Mutating a nanobody against an Hsp90 activator homologue

The target is an Actinomycetes protein containing an Activator of Hsp90 ATPase homologue 1/2-like C-terminal domain. The sequence used here may cover just one domain.

Target sequence: MDTLDITRTIDINAPIQRVWDALTKAELIAQWFGDEAELEAIPGGTGFFGWNAHGKFRVVVESADAPHTLVYRWAHREADADPTPENSTVVRFELTEIEGGTRLDLCEKGFENLADPQTAQAENTGGWAAELDDLVAYLQVSM

The site spans helical residues A30 to W32 and E123 to A137, strand residues D35, W51, H54 and W74, and the adjoining loops.

Starting nanobody sequence: EVQLVESGGGLVQAGGSLRLSCVASGITERLKEMAWYRQPPGNERDWVATITHFFTKYADSVKGRFTVSRDNAKNTLYLQMNSLEPEDTATYYCWDGRRKIWGQGTLVTVSS

This is the structural model for those sequences.
Amino acid sequence: MDTLDITRTIDINAPIQRVWDALTKAELIAQWFGDEAELEAIPGGTGFFGWNAHGKFRVVVESADAPHTLVYRWAHREADADPTPENSTVVRFELTEIEGGTRLDLCEKGFENLADPQTAQAENTGGWAAELDDLVAYLQVSM
Amino acid sequence: EVQLVESGGGLVQAGGSLRLSCVASGITERLKEMAWYRQPPGNERDWVATITHFFTKYADSVKGRFTVSRDNAKNTLYLQMNSLEPEDTATYYCWDGRRKIWGQGTLVTVSS
Repeated sequence: MDTLDITRTIDINAPIQRVWDALTKAELIAQWFGDEAELEAIPGGTGFFGWNAHGKFRVVVESADAPHTLVYRWAHREADADPTPENSTVVRFELTEIEGGTRLDLCEKGFENLADPQTAQAENTGGWAAELDDLVAYLQVSM
Repeated sequence: EVQLVESGGGLVQAGGSLRLSCVASGITERLKEMAWYRQPPGNERDWVATITHFFTKYADSVKGRFTVSRDNAKNTLYLQMNSLEPEDTATYYCWDGRRKIWGQGTLVTVSS
């Protein structure tokens, strides 16, 4: 029986600090993920990811260990709401230096707690595939 | 520069269907966040549907009747409109939410 968790690994031809900045600095996040972002990338820090035609979705950072680990809870099921287990999932990025670049491991957990687990999981699986492609493209052009 | 061009509007009887298209030109990056809006005669522009990489949402008035979709290879956004009602009569606009640009609109008239 497959879990609902999402896992993805990609290798990025960019230095780990550039990848870290693109995950943690709000103005850089907005270049590949949504239209607008705020993020205080420290444990307990807050923020949001915003789409002009859909809304703003709150985020609470659970851990941030620069430049390797970023973990946040993201309330993607309910705009302008505090994260709860029922409207959010936990996203974990792990960055590792490799020859010629950076390995990014993404893990997202908590879909089983949502009202629409299978739908949310399918949407986010496709969403991460597309958005991580945009991250890679952004990092290649920006250097 | 980037331009959005809607097409597929026209006159249709109540209960009928239409498929609208919105083609983006001048694009160097793929479409990400797109929406359909409509402006009924003499009224304000109302949100209809949004599609992003992560989600698709509809206004309550069109849920179950309208479907938004896209073809990223052609930089084209679609709106399939089924079970049309006279209240759906409007000029339909596509909107690129990331670039904040509008198309010029396509008129849909639904007659009784």

Numbering runs sequentially along each chain and follows no antibody scheme. All structures and binding effects are computed, and none has been tested experimentally. Each mutant is made from and compared with the working design, the best design so far.

1. Binder R30 forms a salt bridge with target D134 and a hydrogen bond to the A130 backbone, while binder F54 nestles among target F33, W74 and W128. Claim: R to H at position 30 with F to L at position 54 leaves binding about equal. True or false? Result: False; predicted binding is far worse. No reliable complex emerges. Leucine may underfill the aromatic pocket, but the two effects cannot be separated.

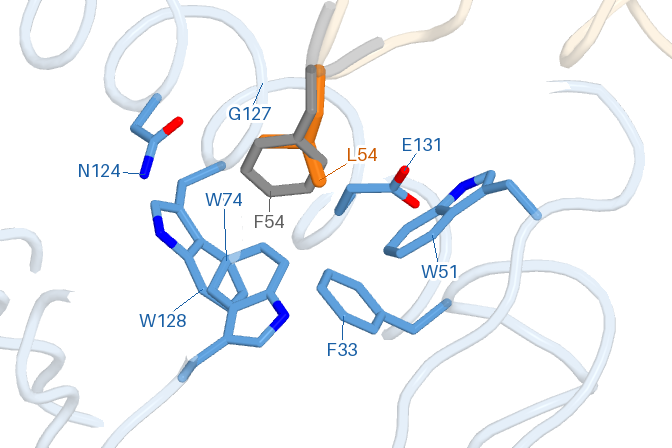
F to L at position 54 near target F33, W74 and W128, with the old side chain gray, the new one orange and target residues blue. Throughout, dashed lines are the polar contacts of just the one model drawn; the discussion ignores those that don't recur across predictions.

2. At the same salt bridge and pocket, does a mutant with R to S at position 30 and F to Y at position 54 bind less well? Result: Yes, far less well in the prediction. Its placement is uncertain. The pocket may not accommodate tyrosine's hydroxyl, although serine could contribute too.

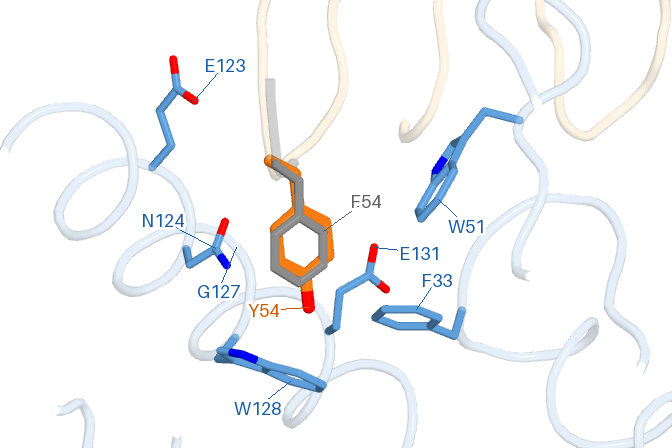
F to Y at position 54 near target F33, W51 and W128.

3. Binder T52 rests on target W51. Binder R98 pairs with target D35 and hydrogen-bonds to the backbone of A30, Q31 and G34. Does T to V at position 52 with R to Y at position 98 sacrifice binding strength? Result: Yes, predicted strength falls sharply. There is no dependable structure to inspect, but tyrosine probably cannot reproduce arginine's spread of hydrogen bonds. Valine's share is unknown.

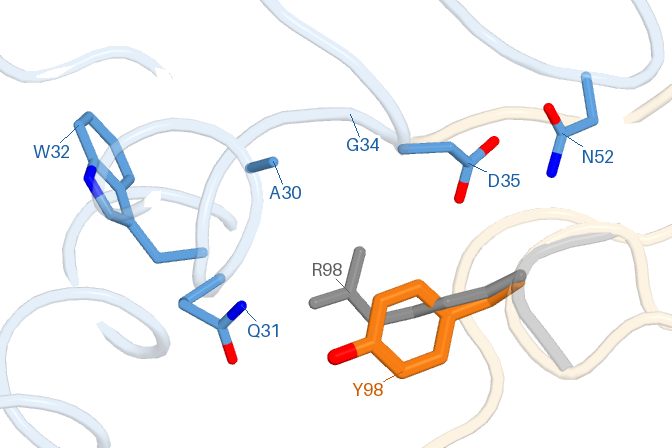
R to Y at position 98, overlaid on the earlier pose, near target A30, Q31, G34 and D35.

4. The backbone of binder G97 hydrogen-bonds to target N52. How does G to S at position 97 affect affinity? Result: Predicted affinity decreases. Serine makes no lasting contact, binder K32 loses its bonds to target W32 and E131, and binder R30 loses its bond to target A130. Even a small side chain here seems to shift the fit.

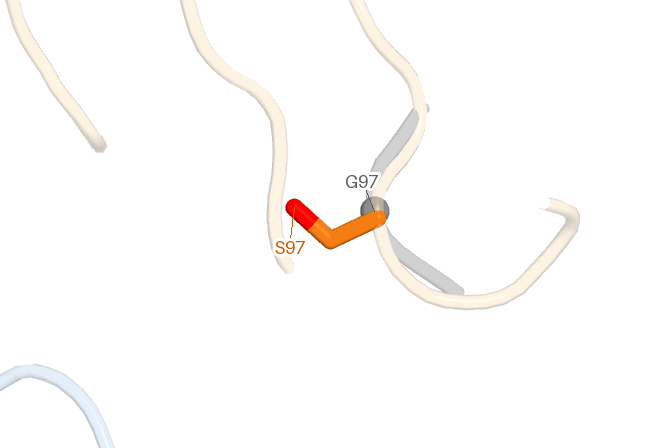
G to S at position 97, with the old binder overlaid on the new pose and no target residue near enough to draw.

5. Binder T52 lies against target W51. Is T to N at position 52 worth pursuing for binding? Result: No, it is predicted to bind worse. Asparagine touches target W51 and H54, and binder E33 and T50 also gain contacts with H54. However, binder K32 loses its salt bridge to target E131, binder T50 its hydrogen bond to target A53, and binder K57 its packing against target H54. These losses may outweigh the gains.

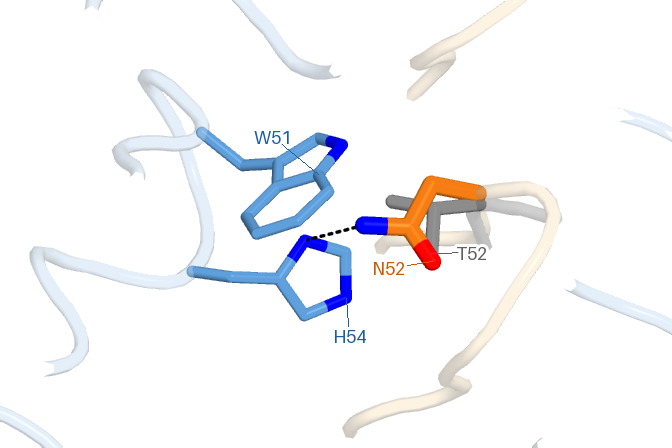
T to N at position 52 near target W51 and H54.

6. Binder G97 reaches target N52 through its backbone. Claim: G to L at position 97 binds about as well as the working design. True or false? Result: False; modelled binding is far worse. Leucine only grazes target A53, and the bond to N52 disappears. Binder H53 gains a bond to target D134, but binder K32 again loses target E131. This spot probably needs glycine's small size or flexibility.

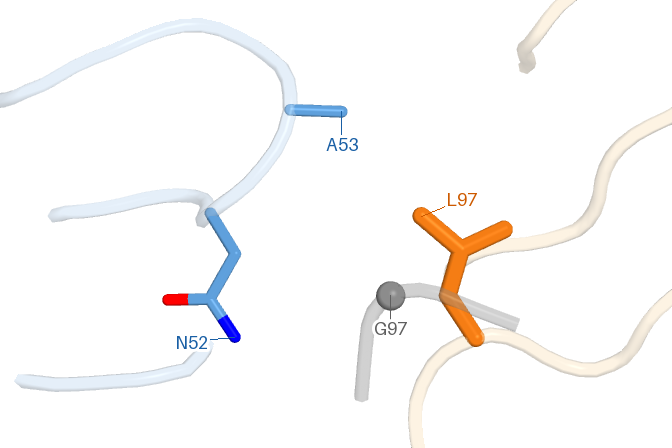
G to L at position 97 near target N52 and A53.

7. Binder F55 sits against target W51 and H54. Does the mutant with F to K at position 55 bind less well? Result: Yes, it is expected to bind far less well. No clear binding position emerges. A charged side chain may suit this aromatic surface less than a hydrophobic one.

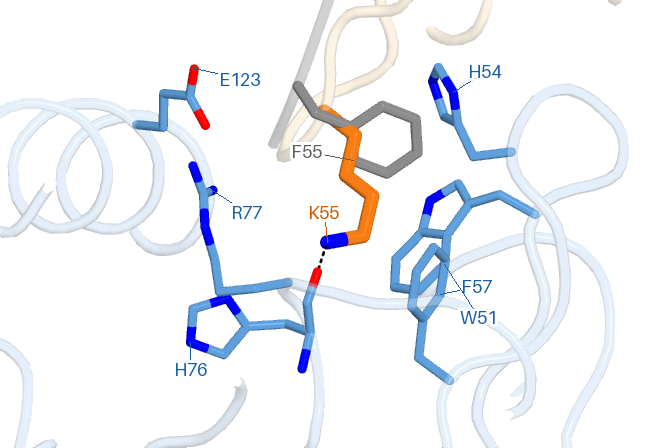
F to K at position 55 near target W51, H54, R77 and E123.

8. Binder K32 bonds to the target's W32 backbone and acidic E131 and D134, while binder F54 occupies the aromatic pocket. Does K to L at position 32 with F to Y at position 54 cost binding strength? Result: Yes, the predicted cost is large. The complex is too uncertain to read. Leucine cannot make lysine's polar contacts and tyrosine adds a hydroxyl to the pocket, so either could be responsible.

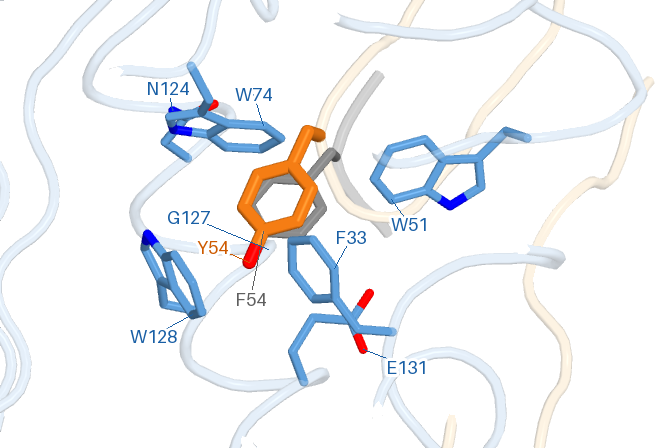
F to Y at position 54 near target F33, W74 and W128.

9. Binder E33 touches target W51 and bonds to the backbone of N52 and A53, and binder G97 also bonds to target N52. What do E to Y at position 33 and G to N at position 97 do to affinity? Result: Computed affinity drops steeply. The mutant cannot be placed reliably, perhaps because larger side chains crowd this target loop.

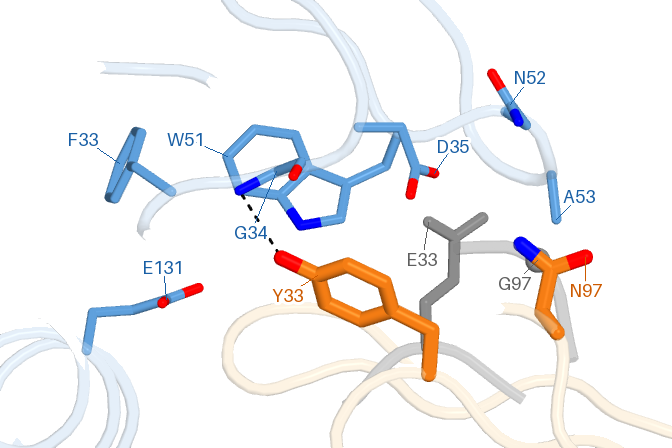
E to Y at position 33 and G to N at position 97 near target D35, W51, N52 and A53.

10. Binder T50 touches and hydrogen-bonds to target A53, while binder R98 grips the target between A30 and D35. Is T to M at position 50 with R to S at position 98 worth pursuing? Result: No, predicted binding is far worse. No trustworthy arrangement is found. Methionine lacks threonine's hydroxyl and serine lacks arginine's reach, so both may forfeit hydrogen bonds.

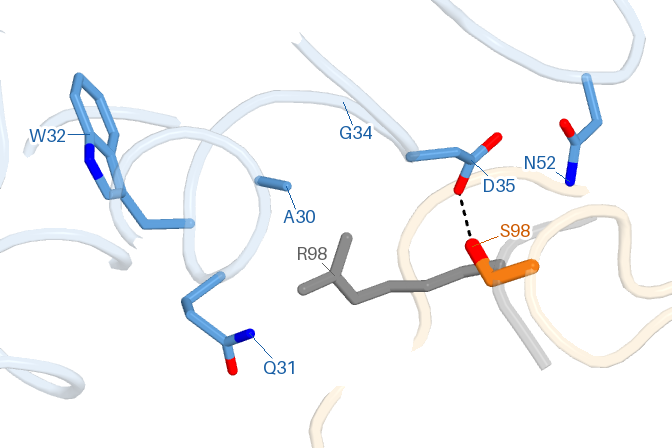
R to S at position 98 near target A30, Q31, G34 and D35.

11. Binder R30 bonds to target A130 and D134. Claim: R to P at position 30 leaves binding about equal. True or false? Result: True, according to the prediction. Proline has no persistent target contact, which suggests that arginine's bonds add little. The starting sequence remains the working design.

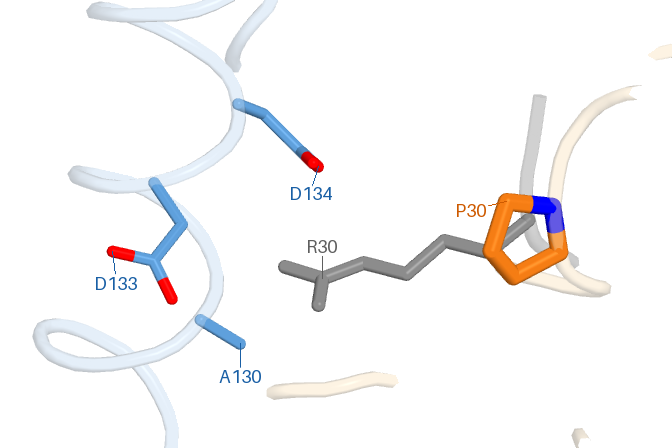
R to P at position 30 near target A130, D133 and D134.

12. Binder E33 contacts target W51, N52 and A53 and lies near the like-charged D35. Binder M34 makes no lasting contact. With E to S at position 33 and M to L at position 34, does the mutant bind less well? Result: No, it is predicted to bind better and becomes the working design. Serine hydrogen-bonds to target D35 and still touches W51 and A53, while leucine stays off the interface. Binder F54 gains target W51, although binder R98 loses its salt bridge. Relief of charge repulsion is a likely reason, but leucine may help indirectly.

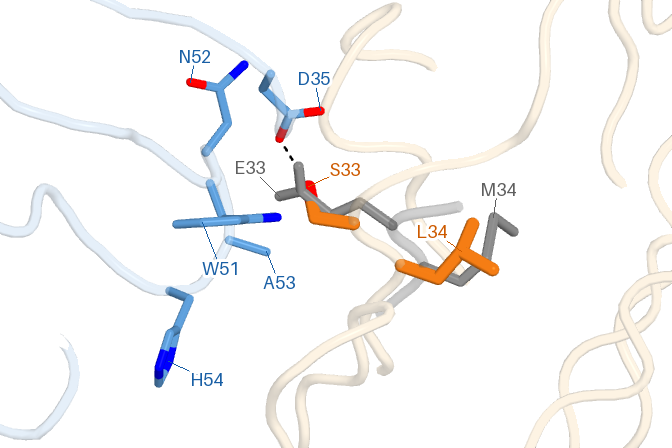
E to S at position 33 and M to L at position 34 near target D35, W51 and A53.

13. Binder S33 now bonds to target D35, and binder G97 to target N52. Does S to H at position 33 with G to K at position 97 sacrifice strength? Result: Yes, much of the predicted strength is lost. No convincing complex forms in the model, possibly because both positions leave little room for bulk.

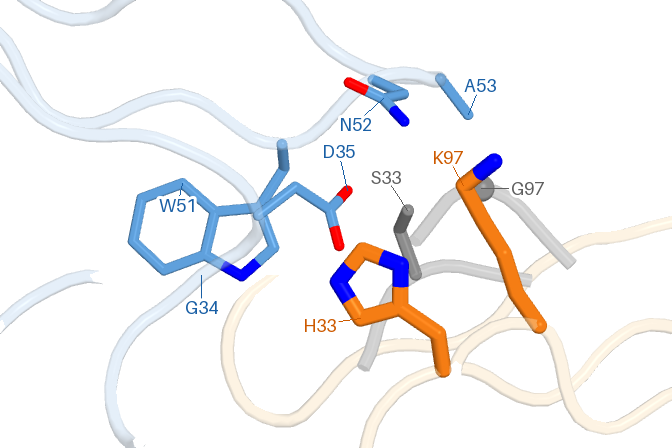
S to H at position 33 and G to K at position 97 near target D35, W51 and N52.

14. Binder E29 has no stable contact, while binder K32 touches target W32 and G34 and forms salt bridges with E131 and D134. How do E to S at position 29 and K to N at position 32 affect affinity? Result: Predicted affinity increases, and both mutations enter the working design. Binder S29 remains free, and N32 hydrogen-bonds to target W51 and E131. The backbones of binder S33 and R98 gain bonds to target D35, though binder F55 loses some packing. The shorter asparagine may permit a closer fit, but its effect is not isolated.

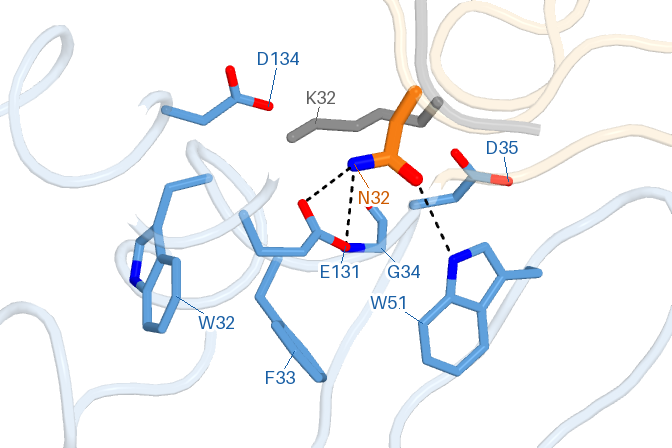
K to N at position 32 near target G34, W51, E131 and D134.

15. Binder S33 bonds to target D35, and binder F54 lies among target F33, W51 and W74. Is S to G at position 33 with F to M at position 54 worth pursuing? Result: No, it is expected to bind worse. Glycine loses the D35 bonds and merely brushes target W51 and A53. Methionine touches target W74 and W128 but gives up F33, W51 and E131. Either loss could explain the decline, despite a restored salt bridge from binder R98.

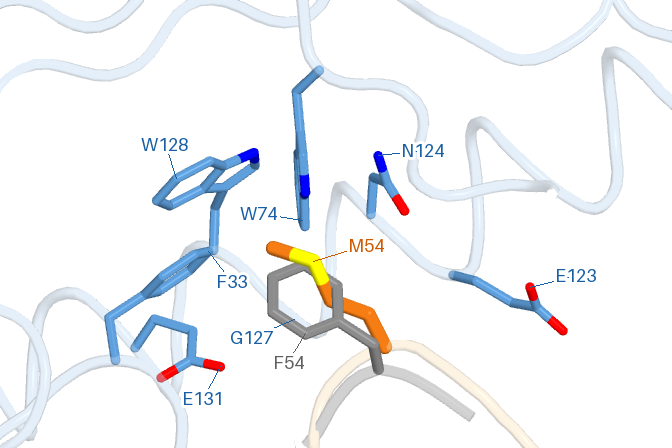
F to M at position 54 near target F33, W74 and W128.

16. Binder F55 now touches only target H54. Claim: F to I at position 55 binds about as well as the working design. True or false? Result: False; predicted binding improves, and the mutation is kept. Isoleucine contacts target H54 and E123, binder T50 and T52 settle against target H54, and binder S33 bonds to the target N52 backbone. A compact hydrophobic side chain may let its neighbours approach more closely.

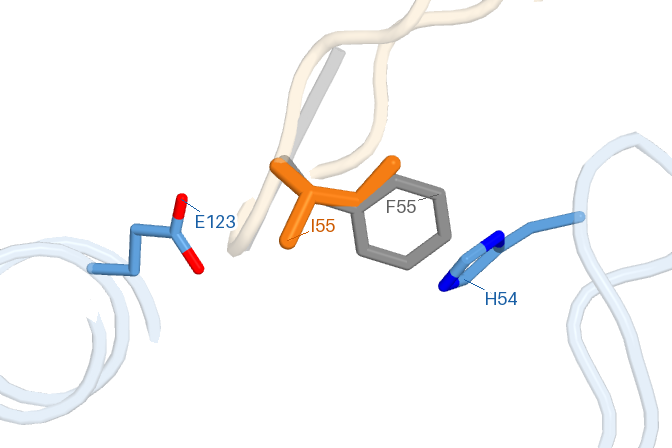
F to I at position 55 near target H54 and E123.

The best design carries the new residues S29, N32, S33, L34 and I55. It is predicted to bind far better than the start, with a confidently modelled interface.

Final sequence: EVQLVESGGGLVQAGGSLRLSCVASGITSRLNSLAWYRQPPGNERDWVATITHFITKYADSVKGRFTVSRDNAKNTLYLQMNSLEPEDTATYYCWDGRRKIWGQGTLVTVSS

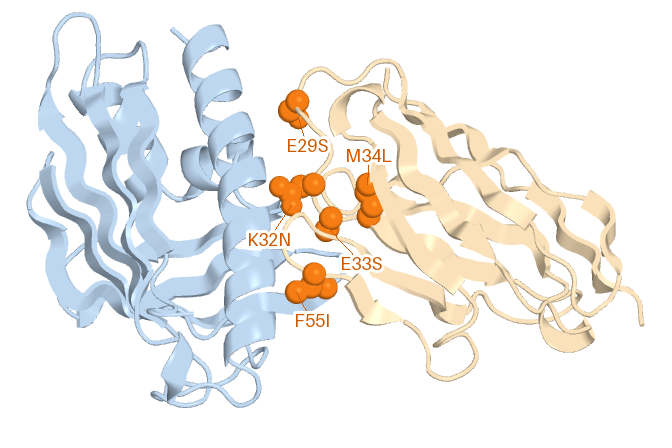
The final complex, with the target pale blue, the binder pale orange and side chains that differ from the start as orange spheres.

The predictions favor a hydrophobic anchor in the binder's CDR2: phenylalanine at 54 in the target's aromatic pocket, isoleucine at 55 against target H54 and E123, and threonines at 50 and 52 alongside. In CDR1 they favor short, neutral hydrogen bonders, with asparagine at 32 for target W51 and E131 and serine at 33 for target D35. In CDR3 they favor glycine at 97 and arginine at 98, which reaches the target backbone. Arginine at 30 appears dispensable.

They argue against adding a side chain at binder position 97, lysine at 55 and asparagine at 52. Bulk or negative charge at 33, leucine at 32 and replacements at 50, 54 or 98 also look unfavorable, though all the evidence for those positions comes from paired mutations.